# Nanobody edits against a Methanosphaera STAS domain-containing protein

A tyrosine ends the target chain shown here, offering an aromatic ring, a hydroxyl and backbone groups to a binder. It belongs to a site of helices and loops on a STAS domain-containing protein from Methanosphaera.

Target sequence: MVKELEVVNIIPRILSIGEIAKELFKEINKISDNEIILNFKGVEYMCVSFAQEYGHQKKLSKKKITETNISKENENLLNLSKNLYIY

Starting nanobody: QVQLQESGGGSVQPGGSLTLSCAASGYNSDRIVIGWFRQAPGKENEGVAAINIDSGRPTYADSVKGRFTISRDNAKDTVYLRMNSLKPEDTAIYYCASIRISSVTDAATFYWGQGTQVTVSS

Structure prediction before any mutation:
């Protein structure tokens, strides 16, 4: 089964630090579904620190995670952070 | 404003080499990263390599470590991606990007080049 989560119902609209990404994945890990859709509607912007921890947590997760309603700039940041650490 | 121009793409046989260039001008921020991204048909855009302009520190995706080298010519504002031991899986459109990171908010802004095709086939 696929479960959709609106991220702004779980974490703040400004994604400023890596601890926020850790909290998001803590909630994802409580869910039994193996496919998770993360709906980014309402997120204002995403900082590098969040995106890099998000990428790390996503690699550790056994779940298939798909992002929706993500702005182009935030998508670019997630694509960067998937493979690269720029600090 | 920020202008990016890629060059150096082309076709090579497996095991071959190419060097991509990214001429980057017009940026005036204090936190700039220049990165190379690639997109193959039917695949997501992915980061390949990046270099922090201030520190000169390079970073690489695992899939290209040991084969690709990113470098910068300080005098020419040009970033290079030397690609060795090319594989068919490296076939993609390669994009240069300038990534401005705000020192106040840590938000990133991306400026993209137009892309250059790299084809690796026998």
């Amino acid at each position: 089964m696929v479960k959709e989560l609106e991220v702004v119902n779980i974490i703040p609209r400004i994604l400023s630090i890596g601890e926020i990404a850790k909290e998001l994945f803590k909630e994802i890990n409580k869910i039994s579904d193996n496919e998770i859709i993360l709906n980014f509607k309402g997120v204002e912007y995403m900082c590098v620190s969040f995106a890099q921890e998000y990428g790390h947590q996503k690699k550790l997760s056994k779940k298939k995670i798909t992002e929706t309603n993500i702005s182009k700039e935030n998508e670019n940041l997630l694509n960067l952070s998937k493979n690269l650490y720029i600090y | 404003q920020v202008q990016l121009q890629e060059s150096g793409g082309g076709s090579v046989q497996p095991g071959g080499s190419l060097t991509l260039s990214c001429a980057a001008s017009g940026y005036n921020s204090d936190r700039i990263v220049i990165g190379w991204f690639r997109q193959a048909p039917g695949k997501e855009n992915e980061g390949v390599a990046a270099i922090n302009i201030d520190s000169g520190r390079p970073t690489y995706a695992d899939s290209v470590k040991g084969r690709f080298t990113i470098s910068r010519d300080n005098a020419k504002d040009t970033v290079y991606l030397r690609m060795n031991s090319l594989k068919p899986e490296d076939t993609a459109i390669y994009y240069c990007a300038s990534i401005r990171i705000s020192s106040v908010t840590d938000a990133a802004t991306f400026y993209w080049g137009q892309g250059t095709q790299v084809t690796v086939s026998s």

Every structure and effect on binding described here came from computation, not experiment. Numbering is sequential along each chain and follows no antibody scheme. Edited residues are always the binder's, and each variant was compared with the working design, the best found up to that point.

## 1. Positions 106 and 108

Prolines in place of Asp106 and Ala108, both in CDR3, were predicted to destabilize the complex severely. Asp106 had hydrogen-bonded to target Ser49 and Tyr87 and paired backbones with target Val48. Proline lacks both a carboxylate and a backbone NH, a plausible cause, although the variant could not be placed reliably.

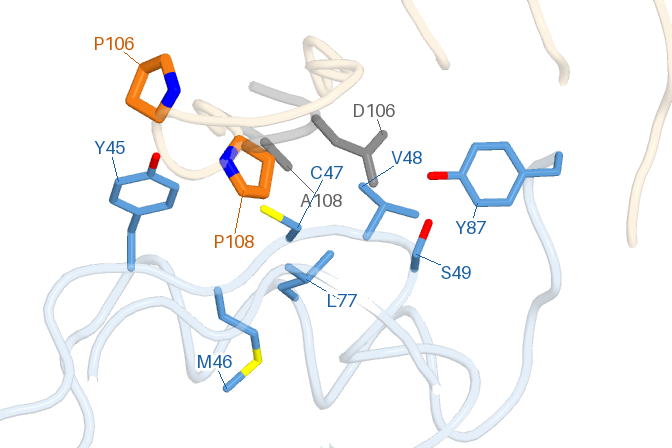
Prolines in place of Asp106 and Ala108, overlaid on the earlier pose near target Val48, Ser49 and Tyr87, with old side chains gray, new ones orange and target residues blue. Dashes in these pictures mark polar contacts in a single prediction; the text goes by what most predictions agree on, which may be fewer bonds.

## 2. Positions 31, 105 and 110

Lysine in place of Arg31 (CDR1), with tyrosines in place of Thr105 and Phe110 (CDR3), was expected to reduce affinity sharply. Only Phe110 had been closely engaged, lying against target Glu73, Asn76, Leu77 and Leu80. An added hydroxyl may suit that partly hydrophobic surface poorly, but no dependable pose emerged.

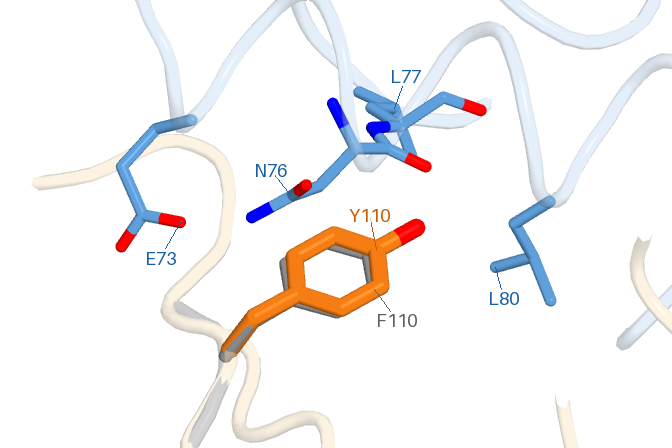
Tyrosine in place of Phe110, overlaid on the earlier pose beside target Glu73, Asn76, Leu77 and Leu80.

## 3. Positions 33 and 107

Isoleucine in place of Val33 (CDR1) and arginine in place of Ala107 (CDR3) were predicted to improve binding greatly. Residue 33 still rested on target Ile86 and residue 107 on target Tyr45, but the arginine added a salt bridge to target Glu73, which lost its hydrogen bond to the backbone of binder Phe110. Either the charge pairing or the larger hydrophobic side chain could have contributed. Both edits entered the working design.

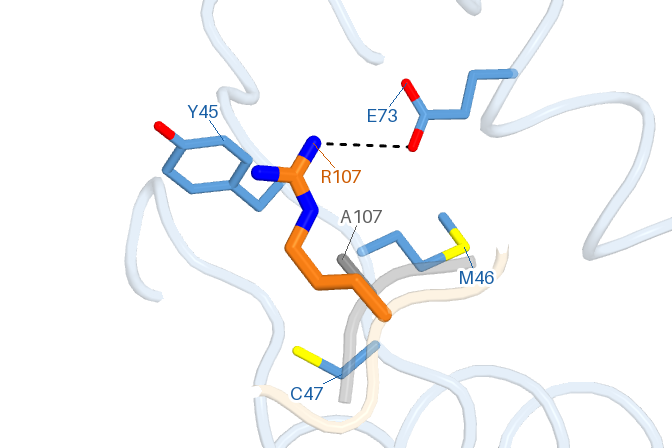
Arginine in place of Ala107, with target Tyr45 and Glu73.

## 4. Positions 106 and 110

Serine in place of Asp106 and isoleucine in place of Phe110 were expected to hurt badly. Serine merely grazed target Cys47 and kept none of the aspartate's hydrogen bonds, while isoleucine no longer reached target Leu80. New contacts from CDR1 and CDR2 to target Tyr87 apparently could not compensate.

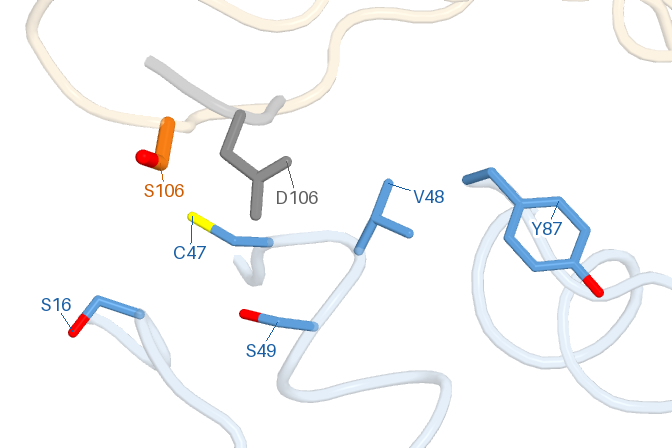
Serine in place of Asp106, with target Cys47, Val48, Ser49 and Tyr87.

## 5. Positions 31, 101 and 106

Proline in place of Arg31, threonine in place of Ile101 and serine in place of Asp106 were predicted to impair binding severely. The smaller, polar threonine gave up CDR3's packing against target Val48 and Ile86, and serine again lost the aspartate's hydrogen bonds. Both losses probably mattered.

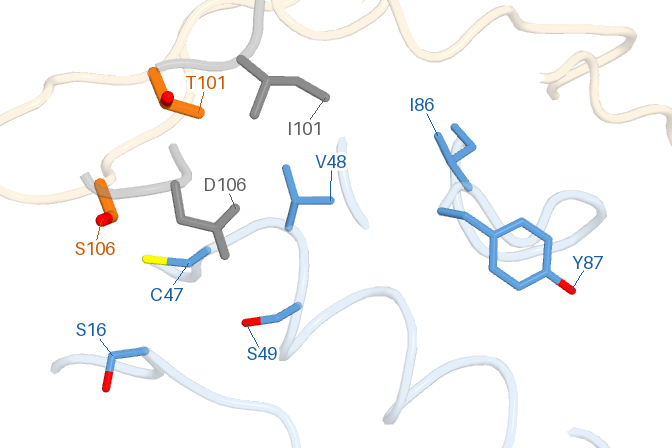
Serine in place of Asp106 and threonine in place of Ile101, with target Val48, Ser49 and Ile86.

## 6. Positions 59 and 110

With leucines in place of Thr59 (CDR2) and Phe110, the complex was predicted to be strongly destabilized. Thr59 had touched target Leu84 and hydrogen-bonded to the backbone of target Tyr85. Leucine offers neither threonine's hydroxyl nor phenylalanine's broad ring, though without a trustworthy pose the cause stayed uncertain.

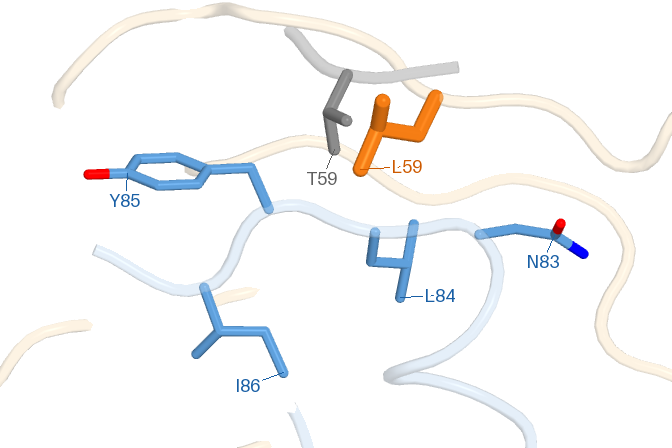
Leucine in place of Thr59, with target Leu84 and Tyr85.

## 7. Positions 106, 108 and 110

Asparagine in place of Asp106, isoleucine in place of Ala108 and serine in place of Phe110 were expected to reduce affinity greatly. The variant found no reliable placement. Asparagine keeps aspartate's shape without its charge, but losing the ring that covered target Leu77 and Leu80 could equally explain the result.

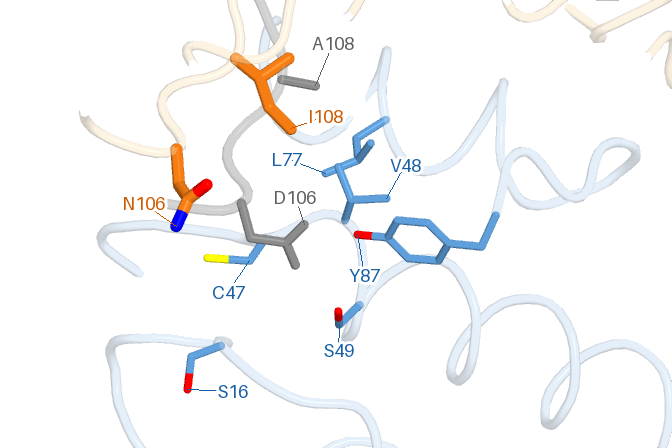
Asparagine in place of Asp106 and isoleucine in place of Ala108, overlaid on the earlier pose near target Val48, Ser49 and Leu77.

## 8. Positions 57, 106 and 110

This variant put tyrosine in place of Arg57 (CDR2), methionine in place of Asp106 and tyrosine in place of Phe110, and was predicted to impair binding heavily. Its pose was uncertain. Arg57 had bonded to the backbone of target Tyr87, and methionine presumably could not reproduce the aspartate's polar contacts.

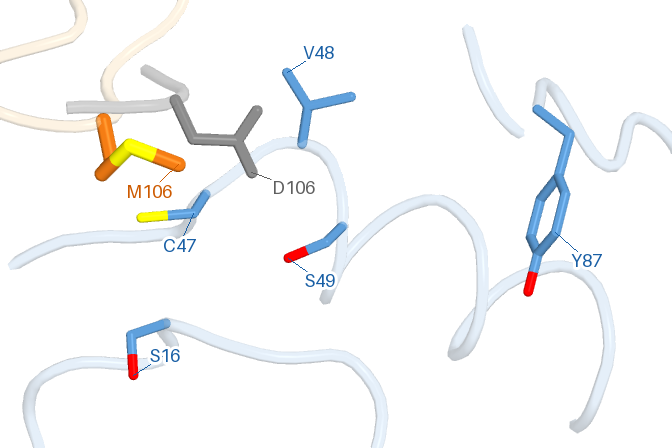
Methionine in place of Asp106, with target Val48, Ser49 and Tyr87.

## 9. Positions 31, 57 and 107

Tyrosine in place of Arg31, lysine in place of Arg57 and alanine in place of Arg107 were expected to hurt greatly. Lysine preserved the bond to the backbone of target Tyr87, and residue 31 had little contact to lose. Alanine gave up both target Tyr45 and the salt bridge to target Glu73, making it the likeliest cause.

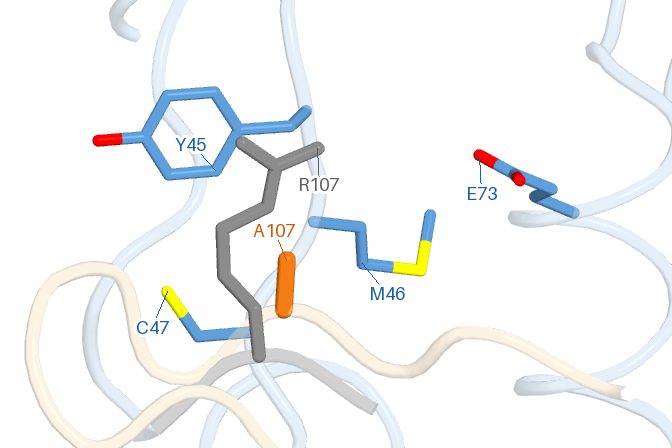
Alanine in place of Arg107, with target Tyr45, Met46 and Glu73.

## 10. Positions 31, 59 and 106

Methionine in place of Arg31, asparagine in place of Thr59 and serine in place of Asp106 were predicted to destabilize the complex drastically. No credible pose resulted, perhaps because hydrogen bonds to target Ser49, Tyr85 and Tyr87 were disturbed together.

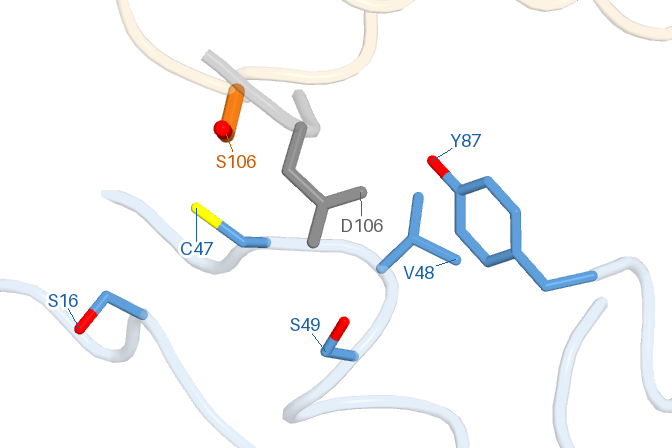
Serine in place of Asp106, with target Cys47, Ser49 and Tyr87.

## 11. Positions 101, 106 and 108

Within CDR3, valine in place of Ile101, glycine in place of Asp106 and tyrosine in place of Ala108 were expected to reduce affinity steeply. Glycine removed the carboxylate, and tyrosine may have crowded the spot where alanine had brushed target Val48, Glu73 and Leu77. The modelled complex was too uncertain to confirm either explanation.

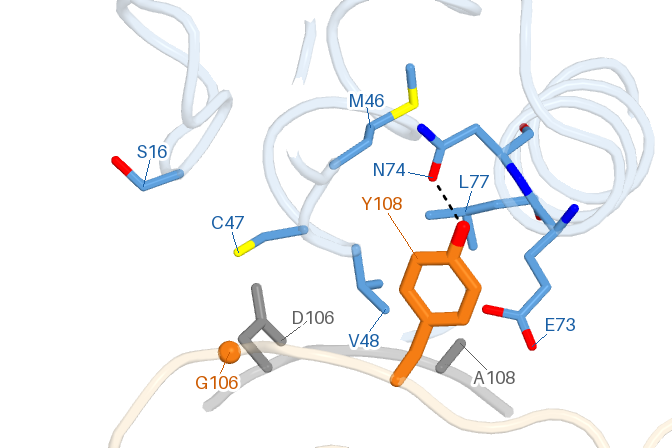
Glycine in place of Asp106 and tyrosine in place of Ala108, with target Val48, Glu73 and Leu77.

## 12. Positions 31, 50 and 107

Lysines in place of Arg31 and Arg107, with leucine in place of Ala50 (CDR2), were predicted to impair binding greatly. Leucine gained packing against target Leu80, Leu84 and Ile86, but hydrogen bonds from the framework to target Asn83 and from binder Arg57 to target Tyr87 disappeared. Lys107 stayed on target Tyr45 without bridging to target Glu73, hinting that positive charge alone was insufficient.

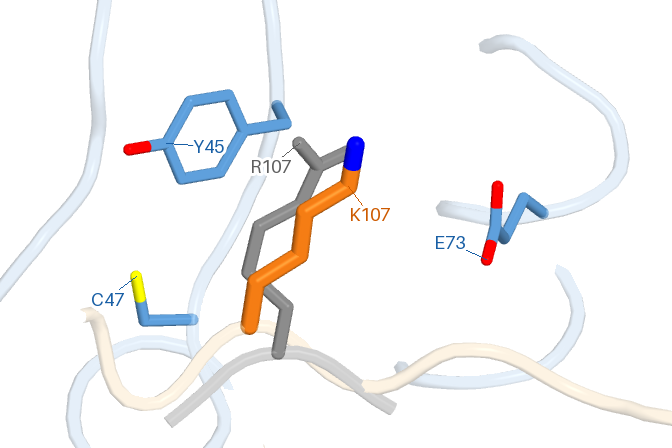
Lysine in place of Arg107, with target Tyr45 and Glu73.

## 13. Positions 57, 58 and 100

Lysine in place of Arg57 and leucine in place of Pro58 (CDR2), with glutamine in place of Arg100 (CDR3), were expected to enhance affinity. Lysine kept the bond to the backbone of target Tyr87, and the other positions made no lasting contact before or after, so the contacts left the gain unexplained. All three edits were carried forward.

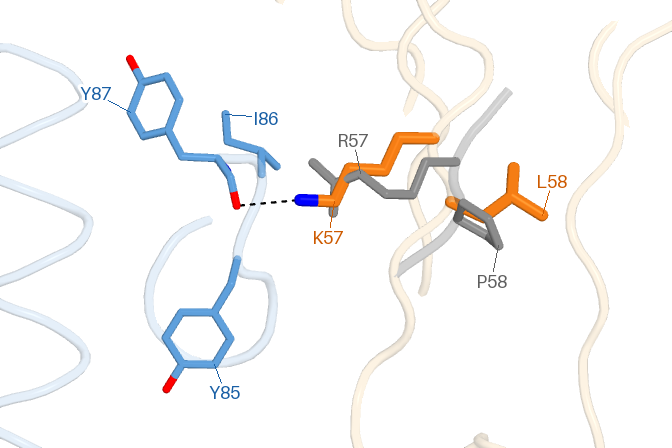
Lysine in place of Arg57 and leucine in place of Pro58, with target Tyr85, Ile86 and Tyr87.

## 14. Positions 52, 55 and 103

Aspartate in place of Asn52 and asparagine in place of Ser55 (CDR2), with tyrosine in place of Ser103 (CDR3), were predicted to stabilize the complex. None consistently touched the target, but binder Arg31 gained a hydrogen bond to the backbone of target Ile86, possibly through a shift in the loops. These edits joined the working design.

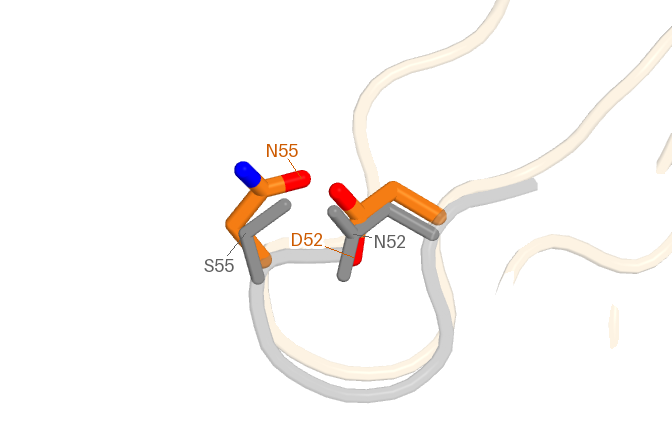
Aspartate in place of Asn52 and asparagine in place of Ser55, with no target residue near enough to draw.

## 15. Positions 31 and 33

In CDR1, tryptophan in place of Arg31 and phenylalanine in place of Ile33 were expected to hurt. Tryptophan traded the bond to the backbone of target Ile86 for packing against target Tyr87, while phenylalanine remained on target Ile86. The hydrogen bond may have been worth more than the aromatic contact.

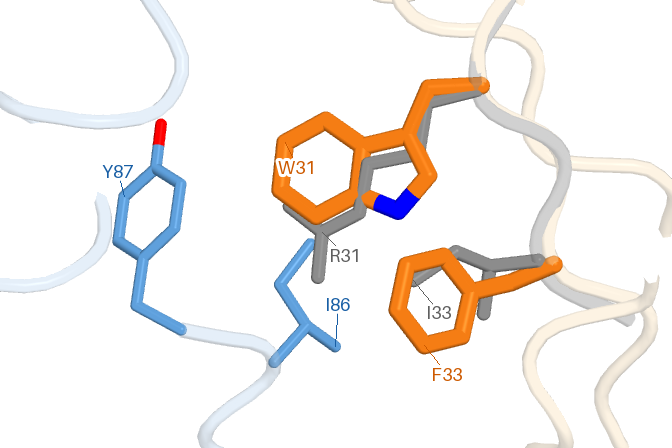
Tryptophan in place of Arg31 and phenylalanine in place of Ile33, with target Ile86 and Tyr87.

## 16. Positions 50 and 105

Arginine in place of Ala50 and valine in place of Thr105 were predicted to destabilize the complex severely. The original residues had only skimmed target Leu84 and Cys47, respectively. No reliable pose emerged, but a long, charged side chain probably fitted poorly beside the leucine.

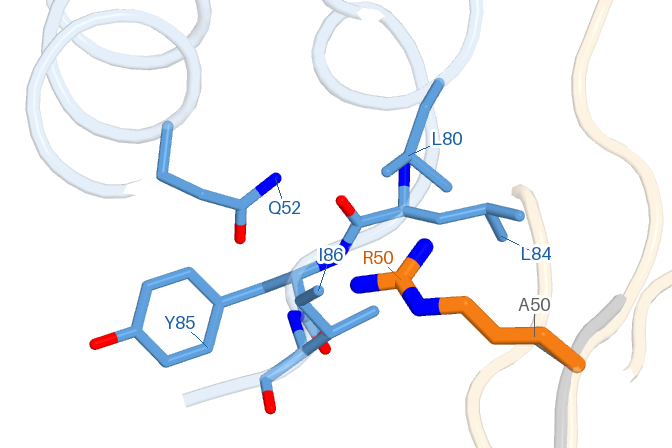
Arginine in place of Ala50, overlaid on the earlier pose near target Leu80, Leu84 and Ile86.

## What the target wants from a binder

The best design was variant 14, which also carried the edits of variants 3 and 13 and was predicted to bind far better than the starting nanobody, with a confidently modelled interface.

Final sequence: QVQLQESGGGSVQPGGSLTLSCAASGYNSDRIIIGWFRQAPGKENEGVAAIDIDNGKLTYADSVKGRFTISRDNAKDTVYLRMNSLKPEDTAIYYCASIQISYVTDRATFYWGQGTQVTVSS

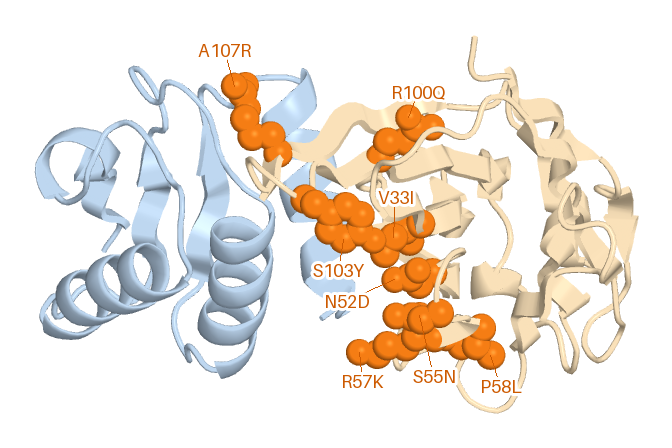
The final complex, with the target pale blue, the binder pale orange and side chains that differ from the start as orange spheres.

The predictions favored aspartate at binder position 106, hydrogen-bonded to target Val48, Ser49 and Tyr87, and phenylalanine at 110, against target Asn76, Leu77 and Leu80. They also favored isoleucines at 33 and 101 for target Ile86 and Val48, and arginine at 107 on target Tyr45, although its salt bridge was absent from the final model. Binder Arg31, Lys57 and Thr59 supplied hydrogen bonds to the backbone of the target's tail. Binder Phe37 and Ile99 covered target Leu80, while framework Glu44, Glu46 and Gly47 held target Lys82 and Asn83; none of these was edited.

The predictions argued against replacing binder Asp106 or Phe110, enlarging Ala50 or Ala108, and trading hydrogen bonds for bulk. Because edits always came in groups, each single-position preference remains an inference.